On the histidine phosphatase family protein from a Flavobacteriales bacterium, the binder covered a patch built mostly from loops, with a strand and two helices contributing at its edges. The patch was chemically mixed: an exposed tryptophan offered a broad greasy face, basic residues lay close by, and a second area combined aromatic, aliphatic and acidic side chains. The binder was a small protein of 65 residues that met this surface with its first and third helices. Every structure and every change in binding described here was computed; none was measured in the laboratory.

Target sequence: MRTLYIVRHAKSSWADVGMRDFDRPLNERGLHDAPKMARLFSARNEAVDLLVSSPANRAISTARFFAGELGNAAVQEEQGIYLADVRTLMSIIGKLPDTANHVMIFGHNPGLSELVEHLADGRLGDLPTCAIVRIDLQVESWQEVVTGTGTMAWWDTPKKD
Starting binder sequence: QLAFDQMTPLQQLFYLALQEVEEYAKSNPEARRRYAKYAARAENIEDVTDDDLDYLQYALRRIKR

Here is the predicted structure of the unmutated complex.
Amino acid sequence: MRTLYIVRHAKSSWADVGMRDFDRPLNERGLHDAPKMARLFSARNEAVDLLVSSPANRAISTARFFAGELGNAAVQEEQGIYLADVRTLMSIIGKLPDTANHVMIFGHNPGLSELVEHLADGRLGDLPTCAIVRIDLQVESWQEVVTGTGTMAWWDTPKKD
Amino acid sequence: QLAFDQMTPLQQLFYLALQEVEEYAKSNPEARRRYAKYAARAENIEDVTDDDLDYLQYALRRIKR
């Protein structure tokens, strides 16, 4: 069994109109939500062997809060996750190292929302910023992951309700 | 309706990105399908959200490939 944690980046800033989309930082809410969600995740005492992130500022910044809470886990950057569609995300998942049983990925909508629906039968709709989804995959290798191999174990968001 | 320089940064970025999609829509069926949705959203530019812009940026990345 493999575990995939899917995280949409925390809320980002649009304040600098001349800035590239890739470079947009977390805004004040994102800087509040990312460490909060990382602490809530850490309190679950669940394993994470590898963190993989889009290198876009808002995604890698979110991932670094999680890495900090999980104790020195390095964040691997994966360019292909930046604004990726489902097909690209599935290809990246299929190439994850089989030495990692519990992988957390950080990326962008709508690709991440569509990925959750693609892997598991649960419908969450559009993931809010900094949402975390755990998907349990009944596979022996990441390359075996295909449509419908997952079960949504739980999900969480910064919003309370 | 707001003049461009009276828009917030988010609204300005959405407007500019939408103009880019419109240009691609002249010759790109994918851009044409996507344009109508975002053009309808722009009719109430003051209601545009961060998610609207994120999804428009995603669309541009797909169109520009």
């Amino acid at each position: 069994m493999r575990t995939l944690y899917i995280v949409r980046h925390a809320k980002s800033s649009w304040a600098d109109v001349g800035m590239r989309d890739f470079d947009r930082p977390l805004n004040e809410r994102g800087l509040h939500d990312a460490p909060k969600m990382a602490r809530l995740f850490s309190a679950r005492n669940e394993a994470v062997d590898l963190l993989v992130s889009s290198p876009a500022n808002r995604a890698i910044s979110t991932a670094r809060f999680f890495a900090g809470e999980l104790g020195n886990a390095a964040v691997q950057e994966e360019q292909g996750i930046y604004l990726a569609d489902v097909r690209t995300l599935m290809s990246i998942i299929g190439k994850l190292p089989d030495t990692a049983n519990h992988v957390m990925i950080f990326g962008h909508n709508p690709g991440l929302s569509e990925l959750v629906e693609h892997l598991a039968d649960g419908r969450l709709g559009d993931l809010p910023t900094c949402a975390i989804v755990r998907i349990d995959l009944q596979v022996e290798s990441w390359q075996e992951v295909v449509t419908g191999t997952g079960t949504m174990a739980w999900w969480d968001t910064p919003k309370k309700d | 309706q707001l003049a461009f320089d009276q828009m917030t940064p988010l609204q300005q970025l959405f407007y500019l990105a939408l103009q880019e999609v419109e240009e691609y829509a002249k010759s790109n069926p994918e851009a044409r399908r996507r344009y109508a949705k975002y053009a309808a959203r722009a009719e109430n530019i003051e209601d545009v959200t961060d998610d609207d812009l994120d999804y428009l940026q995603y669309a541009l990345r797909r169109i520009k490939r």

In the starting model, binder residues Pro9, Leu10 and Leu13 on helix 1 and Leu53 on helix 3 lay against target Trp14, with Leu13 also reaching target Val17. Binder Asp50, Asp51 and Asp54 faced the target's basic residues Lys11, Arg8 and Arg24. Further along helix 3, binder Tyr55, Tyr58, Arg61 and Arg62 covered the area around target Tyr82, Leu83, Asp85 and Pro110. This was the first parent sequence, and each candidate was compared with the parent sequence of its moment.

## Candidate 1: L10V, D50S, L53F

Three mutations were made together. Leu10 and Leu53 of the binder both packed against target Trp14. Asp50 touched the same tryptophan and formed a salt bridge with target Lys11.

Bottom line on L10V, D50S and L53F: poorer predicted binding, so the parent sequence was kept. The model gave no reliable placement of the new side chains. One plausible factor is that Ser50 carries no charge to pair with Lys11, though the three mutations cannot be separated.

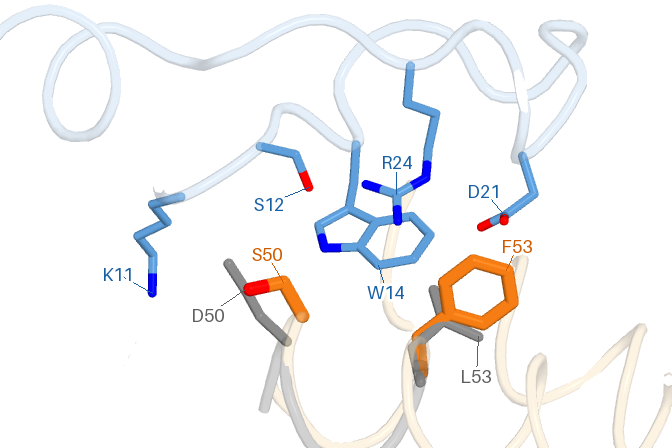
Close-up of D50S and L53F, laid onto the parent's pose, with old side chains gray, new ones orange and target residues including Lys11, Trp14 and Asp21 blue. Throughout, dashed lines are the polar contacts of just the one model drawn; the text follows the consensus of the predictions, so the two can differ.

## Candidate 2: L13M, Q57R, Y58R

Binder Leu13 packed on target Trp14 and Val17, Gln57 lay against target Asp21, and Tyr58 covered target Leu83, Asp85 and Pro110. The mutations put methionine at the first position and arginine at the other two.

With L13M, Q57R and Y58R applied, binding to the target was presumably reduced, and the parent sequence did not change. The predicted complex was too uncertain for new contacts to be read. The loss of Tyr58's aromatic surface beside Leu83 and Pro110 may have contributed.

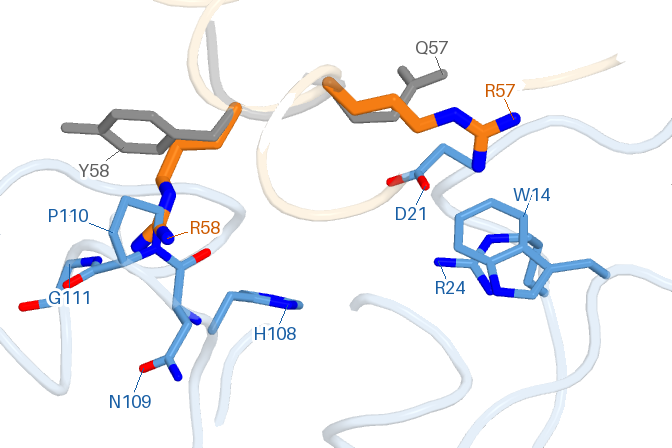
Close-up of Y58R and Q57R, laid onto the parent's pose, near target Asp21, Asn109 and Pro110.

## Candidate 3: D54E, Y55M, Y58D, R61A

Four neighboring positions on helix 3 changed. Asp54 made salt bridges with target Arg8 and Arg24 but sat close to the like-charged Asp21. Tyr55 packed on target Asn109 and Pro110 and hydrogen-bonded with Asp126. Tyr58 covered target Leu83, Asp85 and Pro110. Arg61 packed on target Tyr82 and Leu83, and its side chain hydrogen-bonded to the backbone of Tyr82.

The binding outlook for D54E, Y55M, Y58D and R61A was likely negative by prediction, and the parent sequence stood. No trustworthy interface emerged. Asp58 would bring a negative charge toward target Asp85, a possible source of repulsion, but the group does not show which mutation mattered.

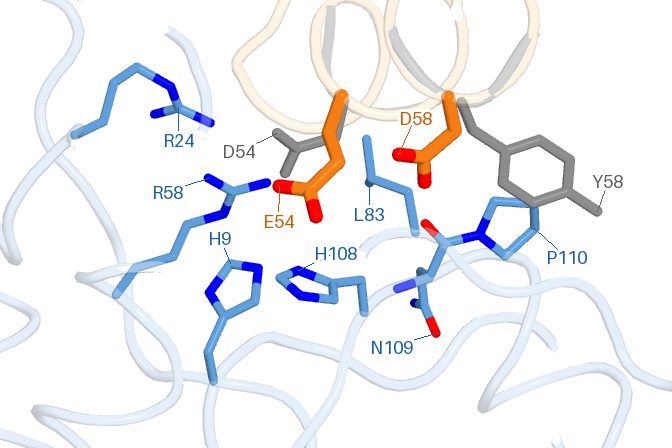
Close-up of D54E and Y58D, laid onto the parent's pose, near target Arg24, Leu83 and Pro110.

## Candidate 4: Q12H, D51E, L53F

Binder Gln12 made only marginal contact with target Val17. Asp51 formed a salt bridge with target Arg8, and Leu53 packed on target Trp14. Histidine, glutamate and phenylalanine took their places.

Following Q12H, D51E and L53F, the target was predicted to be bound worse than by the parent sequence, which was therefore retained. The new side chains could not be positioned with confidence. Glu51 preserved the negative charge, so loss of charge does not explain the result; the contacts leave the cause open.

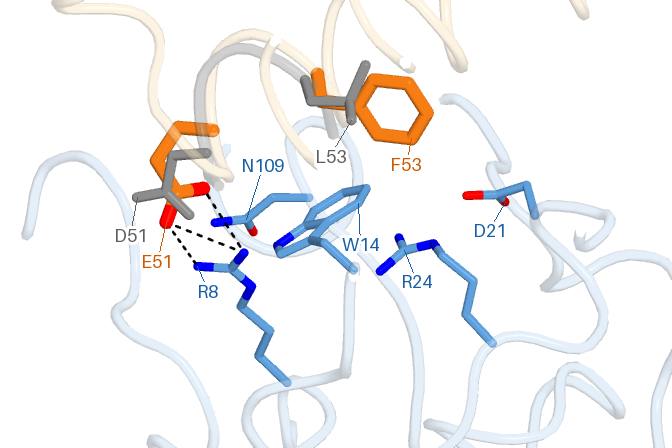
Close-up of D51E and L53F near target Arg8, Trp14 and Asp21.

## Candidate 5: L10I, L53F, Y58W

Binder Leu10 and Leu53 packed on target Trp14, while Tyr58 lay over target Leu83, Asp85 and Pro110. All three replacements were hydrophobic or aromatic.

Bottom line on L10I, L53F and Y58W: poorer predicted binding, with no change to the parent sequence. The modelled arrangement was not dependable. Phe53 and Trp58 are both larger than the residues they replaced, so excess bulk is a possible reason, although the mutations were not tested apart.

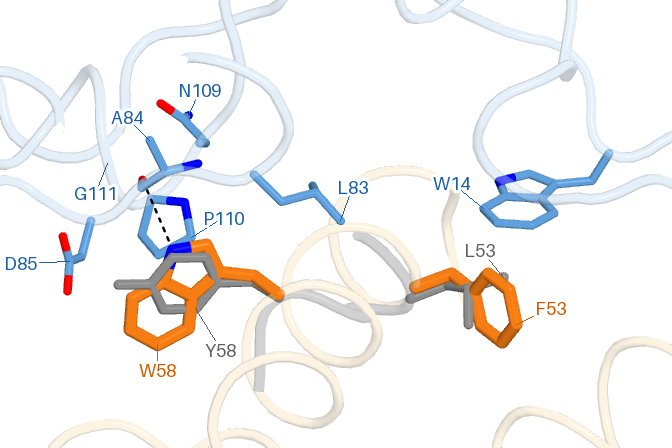
Close-up of Y58W and L53F near target Trp14, Leu83 and Pro110.

## Candidate 6: L10F

This single mutation replaced binder Leu10, which packed on target Trp14, with a larger, aromatic residue.

With L10F applied, binding to the target was presumably reduced, and the parent sequence remained in place. Here the mutation stood alone, so the predicted loss belonged to it in this sequence. Without a confident model of the contacts, the reason stays unclear: phenylalanine is itself a reasonable partner for tryptophan.

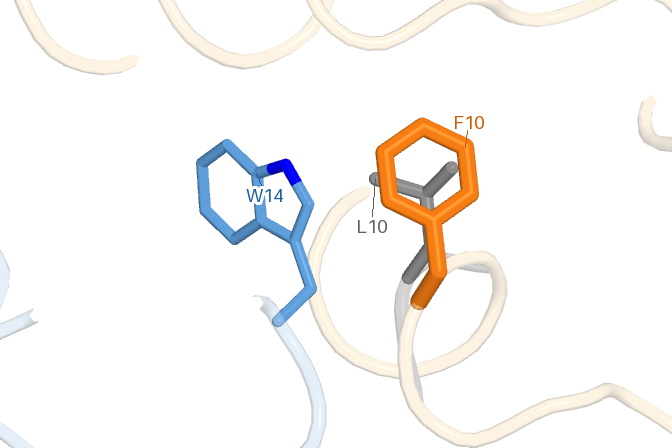
Close-up of L10F beside target Trp14.

## Candidate 7: D50E, Q57M, Y58H

Binder Asp50 paired with target Lys11 and touched Trp14. Gln57 packed on target Asp21, and Tyr58 on target Leu83, Asp85 and Pro110. The mutations lengthened the acid, made position 57 hydrophobic and exchanged one ring for a smaller one.

The binding outlook for D50E, Q57M and Y58H was likely negative by prediction, leaving the parent sequence unchanged. The interface could not be resolved reliably. His58 offers less surface than tyrosine to Leu83 and Pro110, which may have been part of the problem.

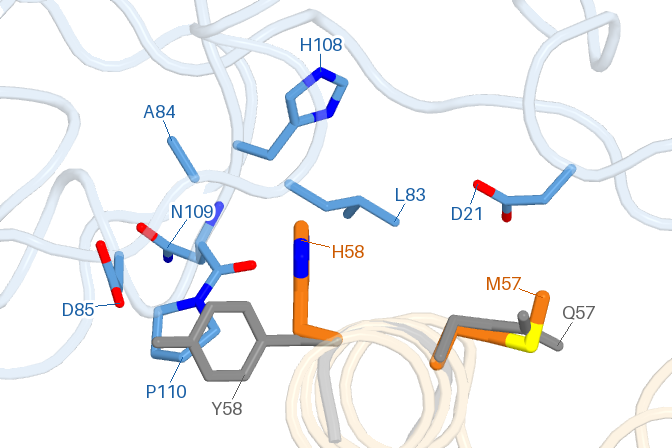
Close-up of Y58H and Q57M, laid onto the parent's pose, near target Asp21, Leu83 and Pro110.

## Candidate 8: D54K

One mutation reversed the charge at binder Asp54, the residue that made salt bridges with target Arg8 and Arg24 while lying near target Asp21.

Following D54K, the target was predicted to be bound worse than by the parent sequence, which was carried forward again. The new lysine had no well-defined position. The likely reason is electrostatic: a positive side chain would face two arginines that had been paired with a negative one.

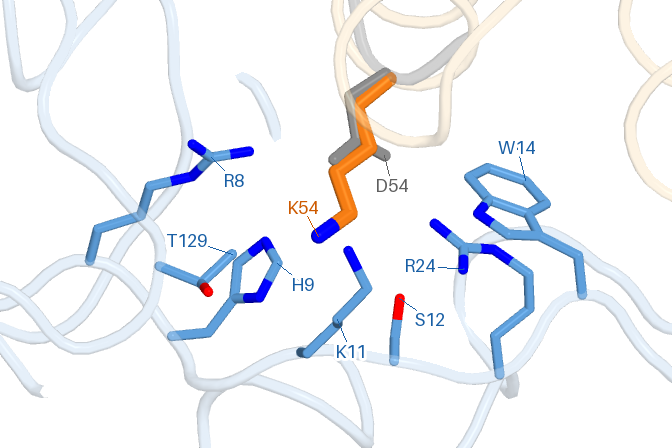
Close-up of D54K, laid onto the parent's pose, near target Arg8, Trp14 and Arg24.

## Candidate 9: L13S, D50N, Q57S

Binder Leu13 packed on target Trp14 and Val17, Asp50 paired with target Lys11 and touched Trp14, and Gln57 packed on target Asp21. The replacements were small or uncharged polar residues.

Bottom line on L13S, D50N and Q57S: poorer predicted binding, and the parent sequence was kept. No clear set of contacts formed in the model. Asn50 resembles aspartate in size but lacks its charge, so a lost attraction to Lys11 may have contributed.

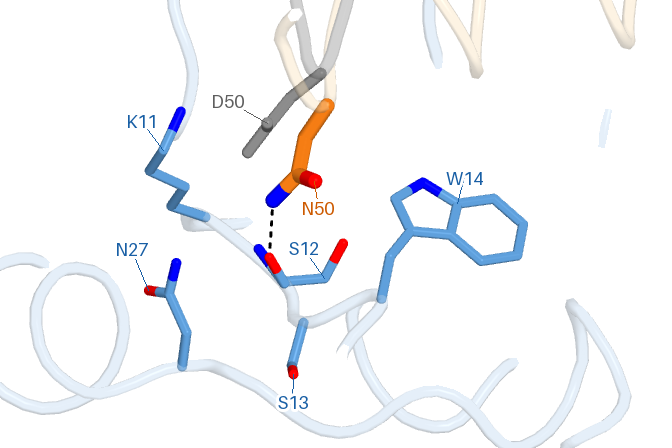
Close-up of D50N near target Lys11, Ser12 and Trp14.

## Candidate 10: P9A, L13M, L53R, D54R

Binder Pro9, Leu13 and Leu53 all packed on target Trp14, with Leu13 also touching Val17. Asp54 made salt bridges with target Arg8 and Arg24 and lay near Asp21.

With P9A, L13M, L53R and D54R applied, binding to the target was presumably reduced, so the parent sequence stayed. The model could not place the altered interface convincingly. Two added arginines near the target's basic residues would be expected to cause repulsion, though the four mutations share the result.

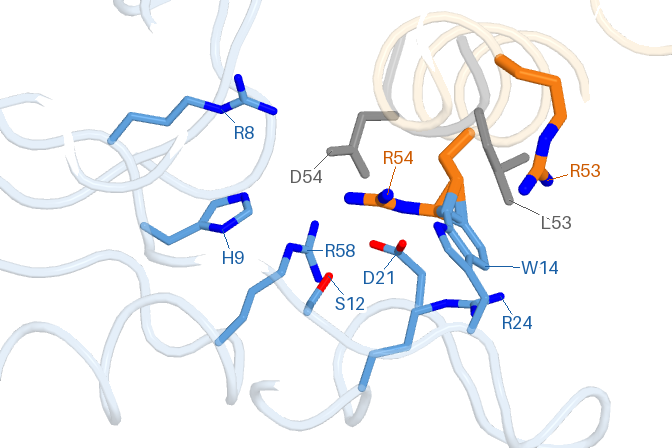
Close-up of D54R and L53R near target Arg8, Trp14 and Arg24.

## Candidate 11: R61H

Binder Arg61 packed on target Tyr82 and Leu83, and its side chain hydrogen-bonded to the backbone of Tyr82. A single mutation exchanged it for histidine.

The binding outlook for R61H was likely positive, with a large predicted improvement, and this candidate became the parent sequence. His61 kept the packing on Tyr82 and Leu83 but lost the hydrogen bond. Elsewhere, binder Asp54 and Gln57 gained contact with target Trp14, and Asp54 no longer lay close to Asp21. Arg62 exchanged a hydrogen bond to the backbone of Leu83 for packing on Asp85. Histidine's compact aromatic ring may simply suit the surface beside Tyr82.

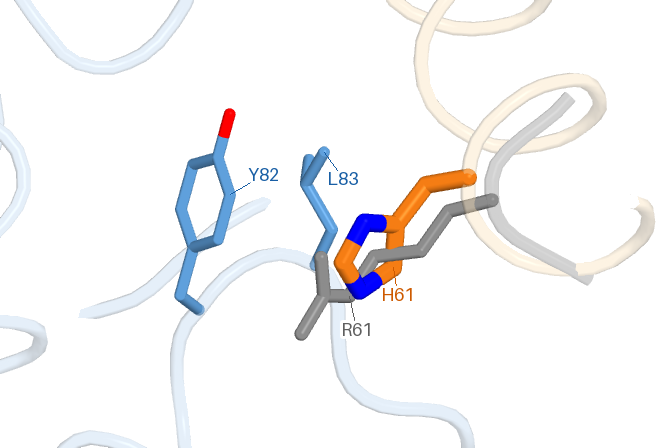
Close-up of R61H beside target Tyr82 and Leu83.

## Candidate 12: L13W, Y58R, H61D

Binder Leu13 packed on target Trp14 and Val17, Tyr58 on target Leu83, Asp85 and Pro110, and the recently introduced His61 on target Tyr82 and Leu83.

Following L13W, Y58R and H61D, the target was predicted to be bound far worse than by the parent sequence, which was retained. The complex lost its well-defined modelled arrangement. Replacing two aromatic residues on helix 3 with charged, non-aromatic ones probably weakened the packing there, but Trp13 may have contributed as well.

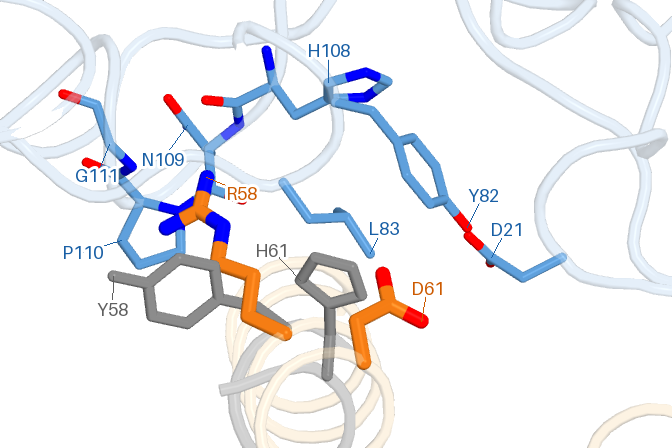
Close-up of Y58R and H61D, laid onto the parent's pose, near target Tyr82, Leu83 and Pro110.

## Candidate 13: L10F, Q12R, L13N

Three mutations fell on helix 1. Binder Leu10 packed on target Trp14, Gln12 only grazed target Val17, and Leu13 packed on both.

Bottom line on L10F, Q12R and L13N: improved predicted binding, and the candidate became the parent sequence. Phe10 still packed on Trp14, and Arg12 now packed on Val17. Asn13 kept Leu13's packing while its side chain hydrogen-bonded to the backbone of Trp14 and Gly18. There were costs: Asp54 lost contact with Trp14, Tyr58 lost contact with Asp85, and Asp51 came near the like-charged target Asp126. The new hydrogen bonds, which leucine's side chain cannot make, are a plausible reason, but the gain belongs to the group.

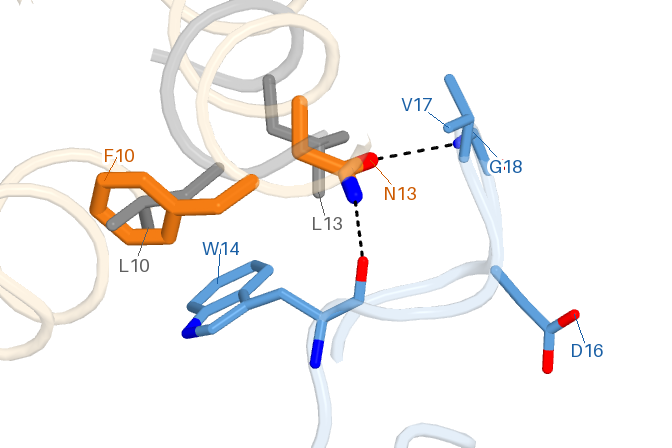
Close-up of L13N and L10F near target Trp14, Val17 and Gly18.

## Candidate 14: Q57S

Binder Gln57 packed on target Trp14 and Asp21. This mutation alone shortened it to serine.

With Q57S applied, binding to the target was presumably reduced, and the parent sequence was unchanged. Ser57 made only faint contact with Trp14, Asp21 and Leu83, although Tyr58 regained packing on Asp85. The smaller side chain probably left too little surface at this position.

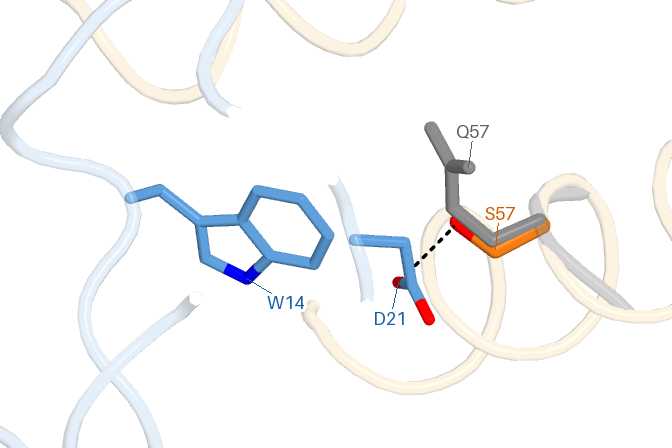
Close-up of Q57S near target Trp14 and Asp21.

## Candidate 15: F10L, Y58D, H61L

Binder Phe10 packed on target Trp14, Tyr58 on target Leu83 and Pro110, and His61 on target Tyr82 and Leu83. The mutations restored the original leucine at position 10 and removed both helix 3 rings.

The binding outlook for F10L, Y58D and H61L was likely negative, with a large predicted loss, so the parent sequence was kept. No dependable contacts could be assigned. The absence of aromatic surface at positions 58 and 61 may explain much of this, but the effect of F10L cannot be isolated.

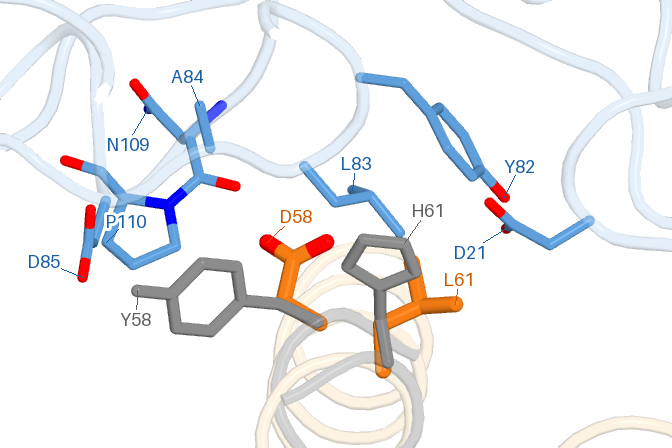
Close-up of Y58D and H61L, laid onto the parent's pose, near target Tyr82, Leu83 and Pro110.

## Candidate 16: R12Q, Q19M, R41K, D54E

Binder Arg12 packed on target Val17, and Asp54 made salt bridges with target Arg8 and Arg24. Gln19 on helix 1 and Arg41 on helix 2 had no steady contact with the target.

Following R12Q, Q19M, R41K and D54E, the target was predicted to be bound better than by the parent sequence, and the candidate replaced it. Gln12 still packed on Val17. Glu54 kept the salt bridge with Arg8 but not the one with Arg24, and Gln57 lost contact with Trp14. Met19 and Lys41 remained without steady target contacts. The interface showed no gain that would account for the improvement.

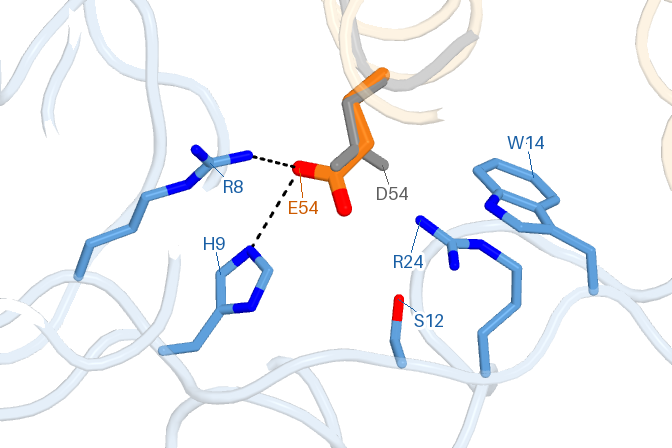
Close-up of D54E near target Arg8, Trp14 and Arg24.

## Candidate 17: D50S, L53M, E54L, H61Q

Binder Asp50 paired with target Lys11, Leu53 packed on target Trp14, Glu54 paired with target Arg8, and His61 packed on target Tyr82 and Leu83.

Bottom line on D50S, L53M, E54L and H61Q: much poorer predicted binding, and the parent sequence was not replaced. The modelled interface was no longer well defined. Ser50 and Leu54 removed two negative charges facing basic residues, a likely contributor within a group that cannot be divided.

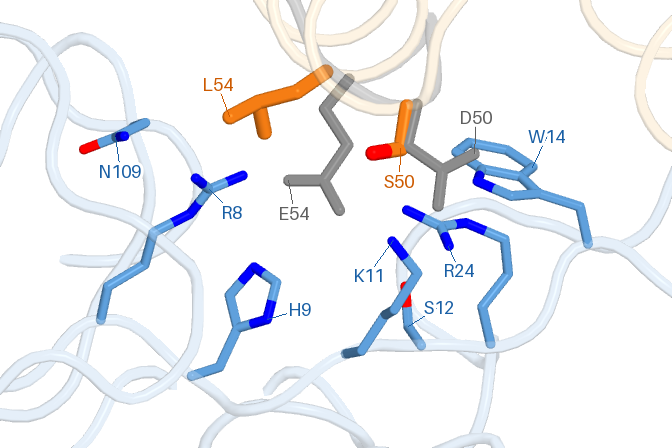
Close-up of E54L and D50S, laid onto the parent's pose, near target Arg8, Lys11 and Trp14.

## The best sequence

The best design overall was candidate 16, predicted to bind far better than the starting sequence.

Final binder sequence: QLAFDQMTPFQQNFYLALMEVEEYAKSNPEARRRYAKYAAKAENIEDVTDDDLEYLQYALHRIKR

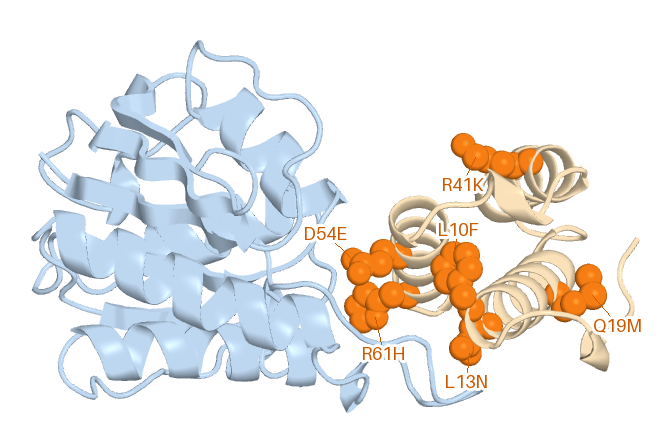
The whole final complex, with the target pale blue, the binder pale orange and the side chains that differ from the start shown as orange spheres.

## What this target wants from a binder

The predictions favored a greasy contact with target Trp14, negative charges facing its basic neighbors, and aromatic residues over the Tyr82, Leu83 and Pro110 area.

On helix 1, Phe10 and Asn13 served the final model well, Asn13 by combining packing with hydrogen bonds to the target's backbone. Their benefit was seen only together with another mutation, and L10F alone was unfavorable in the starting sequence. Position 12 tolerated arginine or glutamine within improved groups.

On helix 3, the predictions favored an acid at position 54: lysine alone was unfavorable, and arginine and leucine failed within groups. They do not settle whether aspartate or glutamate is better. Asp50 and Asp51 are best kept as partners for Lys11 and Arg8, though their replacements were tested only in groups. Leu53 also merits keeping, since phenylalanine, arginine and methionine all appeared in weaker candidates. Gln57 has firmer support, because shortening it to serine was unfavorable by itself.

Tyr58 was never improved upon by arginine, aspartate, tryptophan or histidine, always in combination with other changes. His61 has the clearest support: it gave a large predicted gain alone, while later groups containing aspartate, leucine or glutamine there fared far worse. Tyr55 and Arg62 completed this side of the final interface, with Arg62 forming a salt bridge with target Asp85.

The predictions advise against positive charge opposite Arg8 and Arg24, and against giving up the aromatic residues at positions 58 and 61. They also counsel caution in assuming that a bulkier side chain will pack better.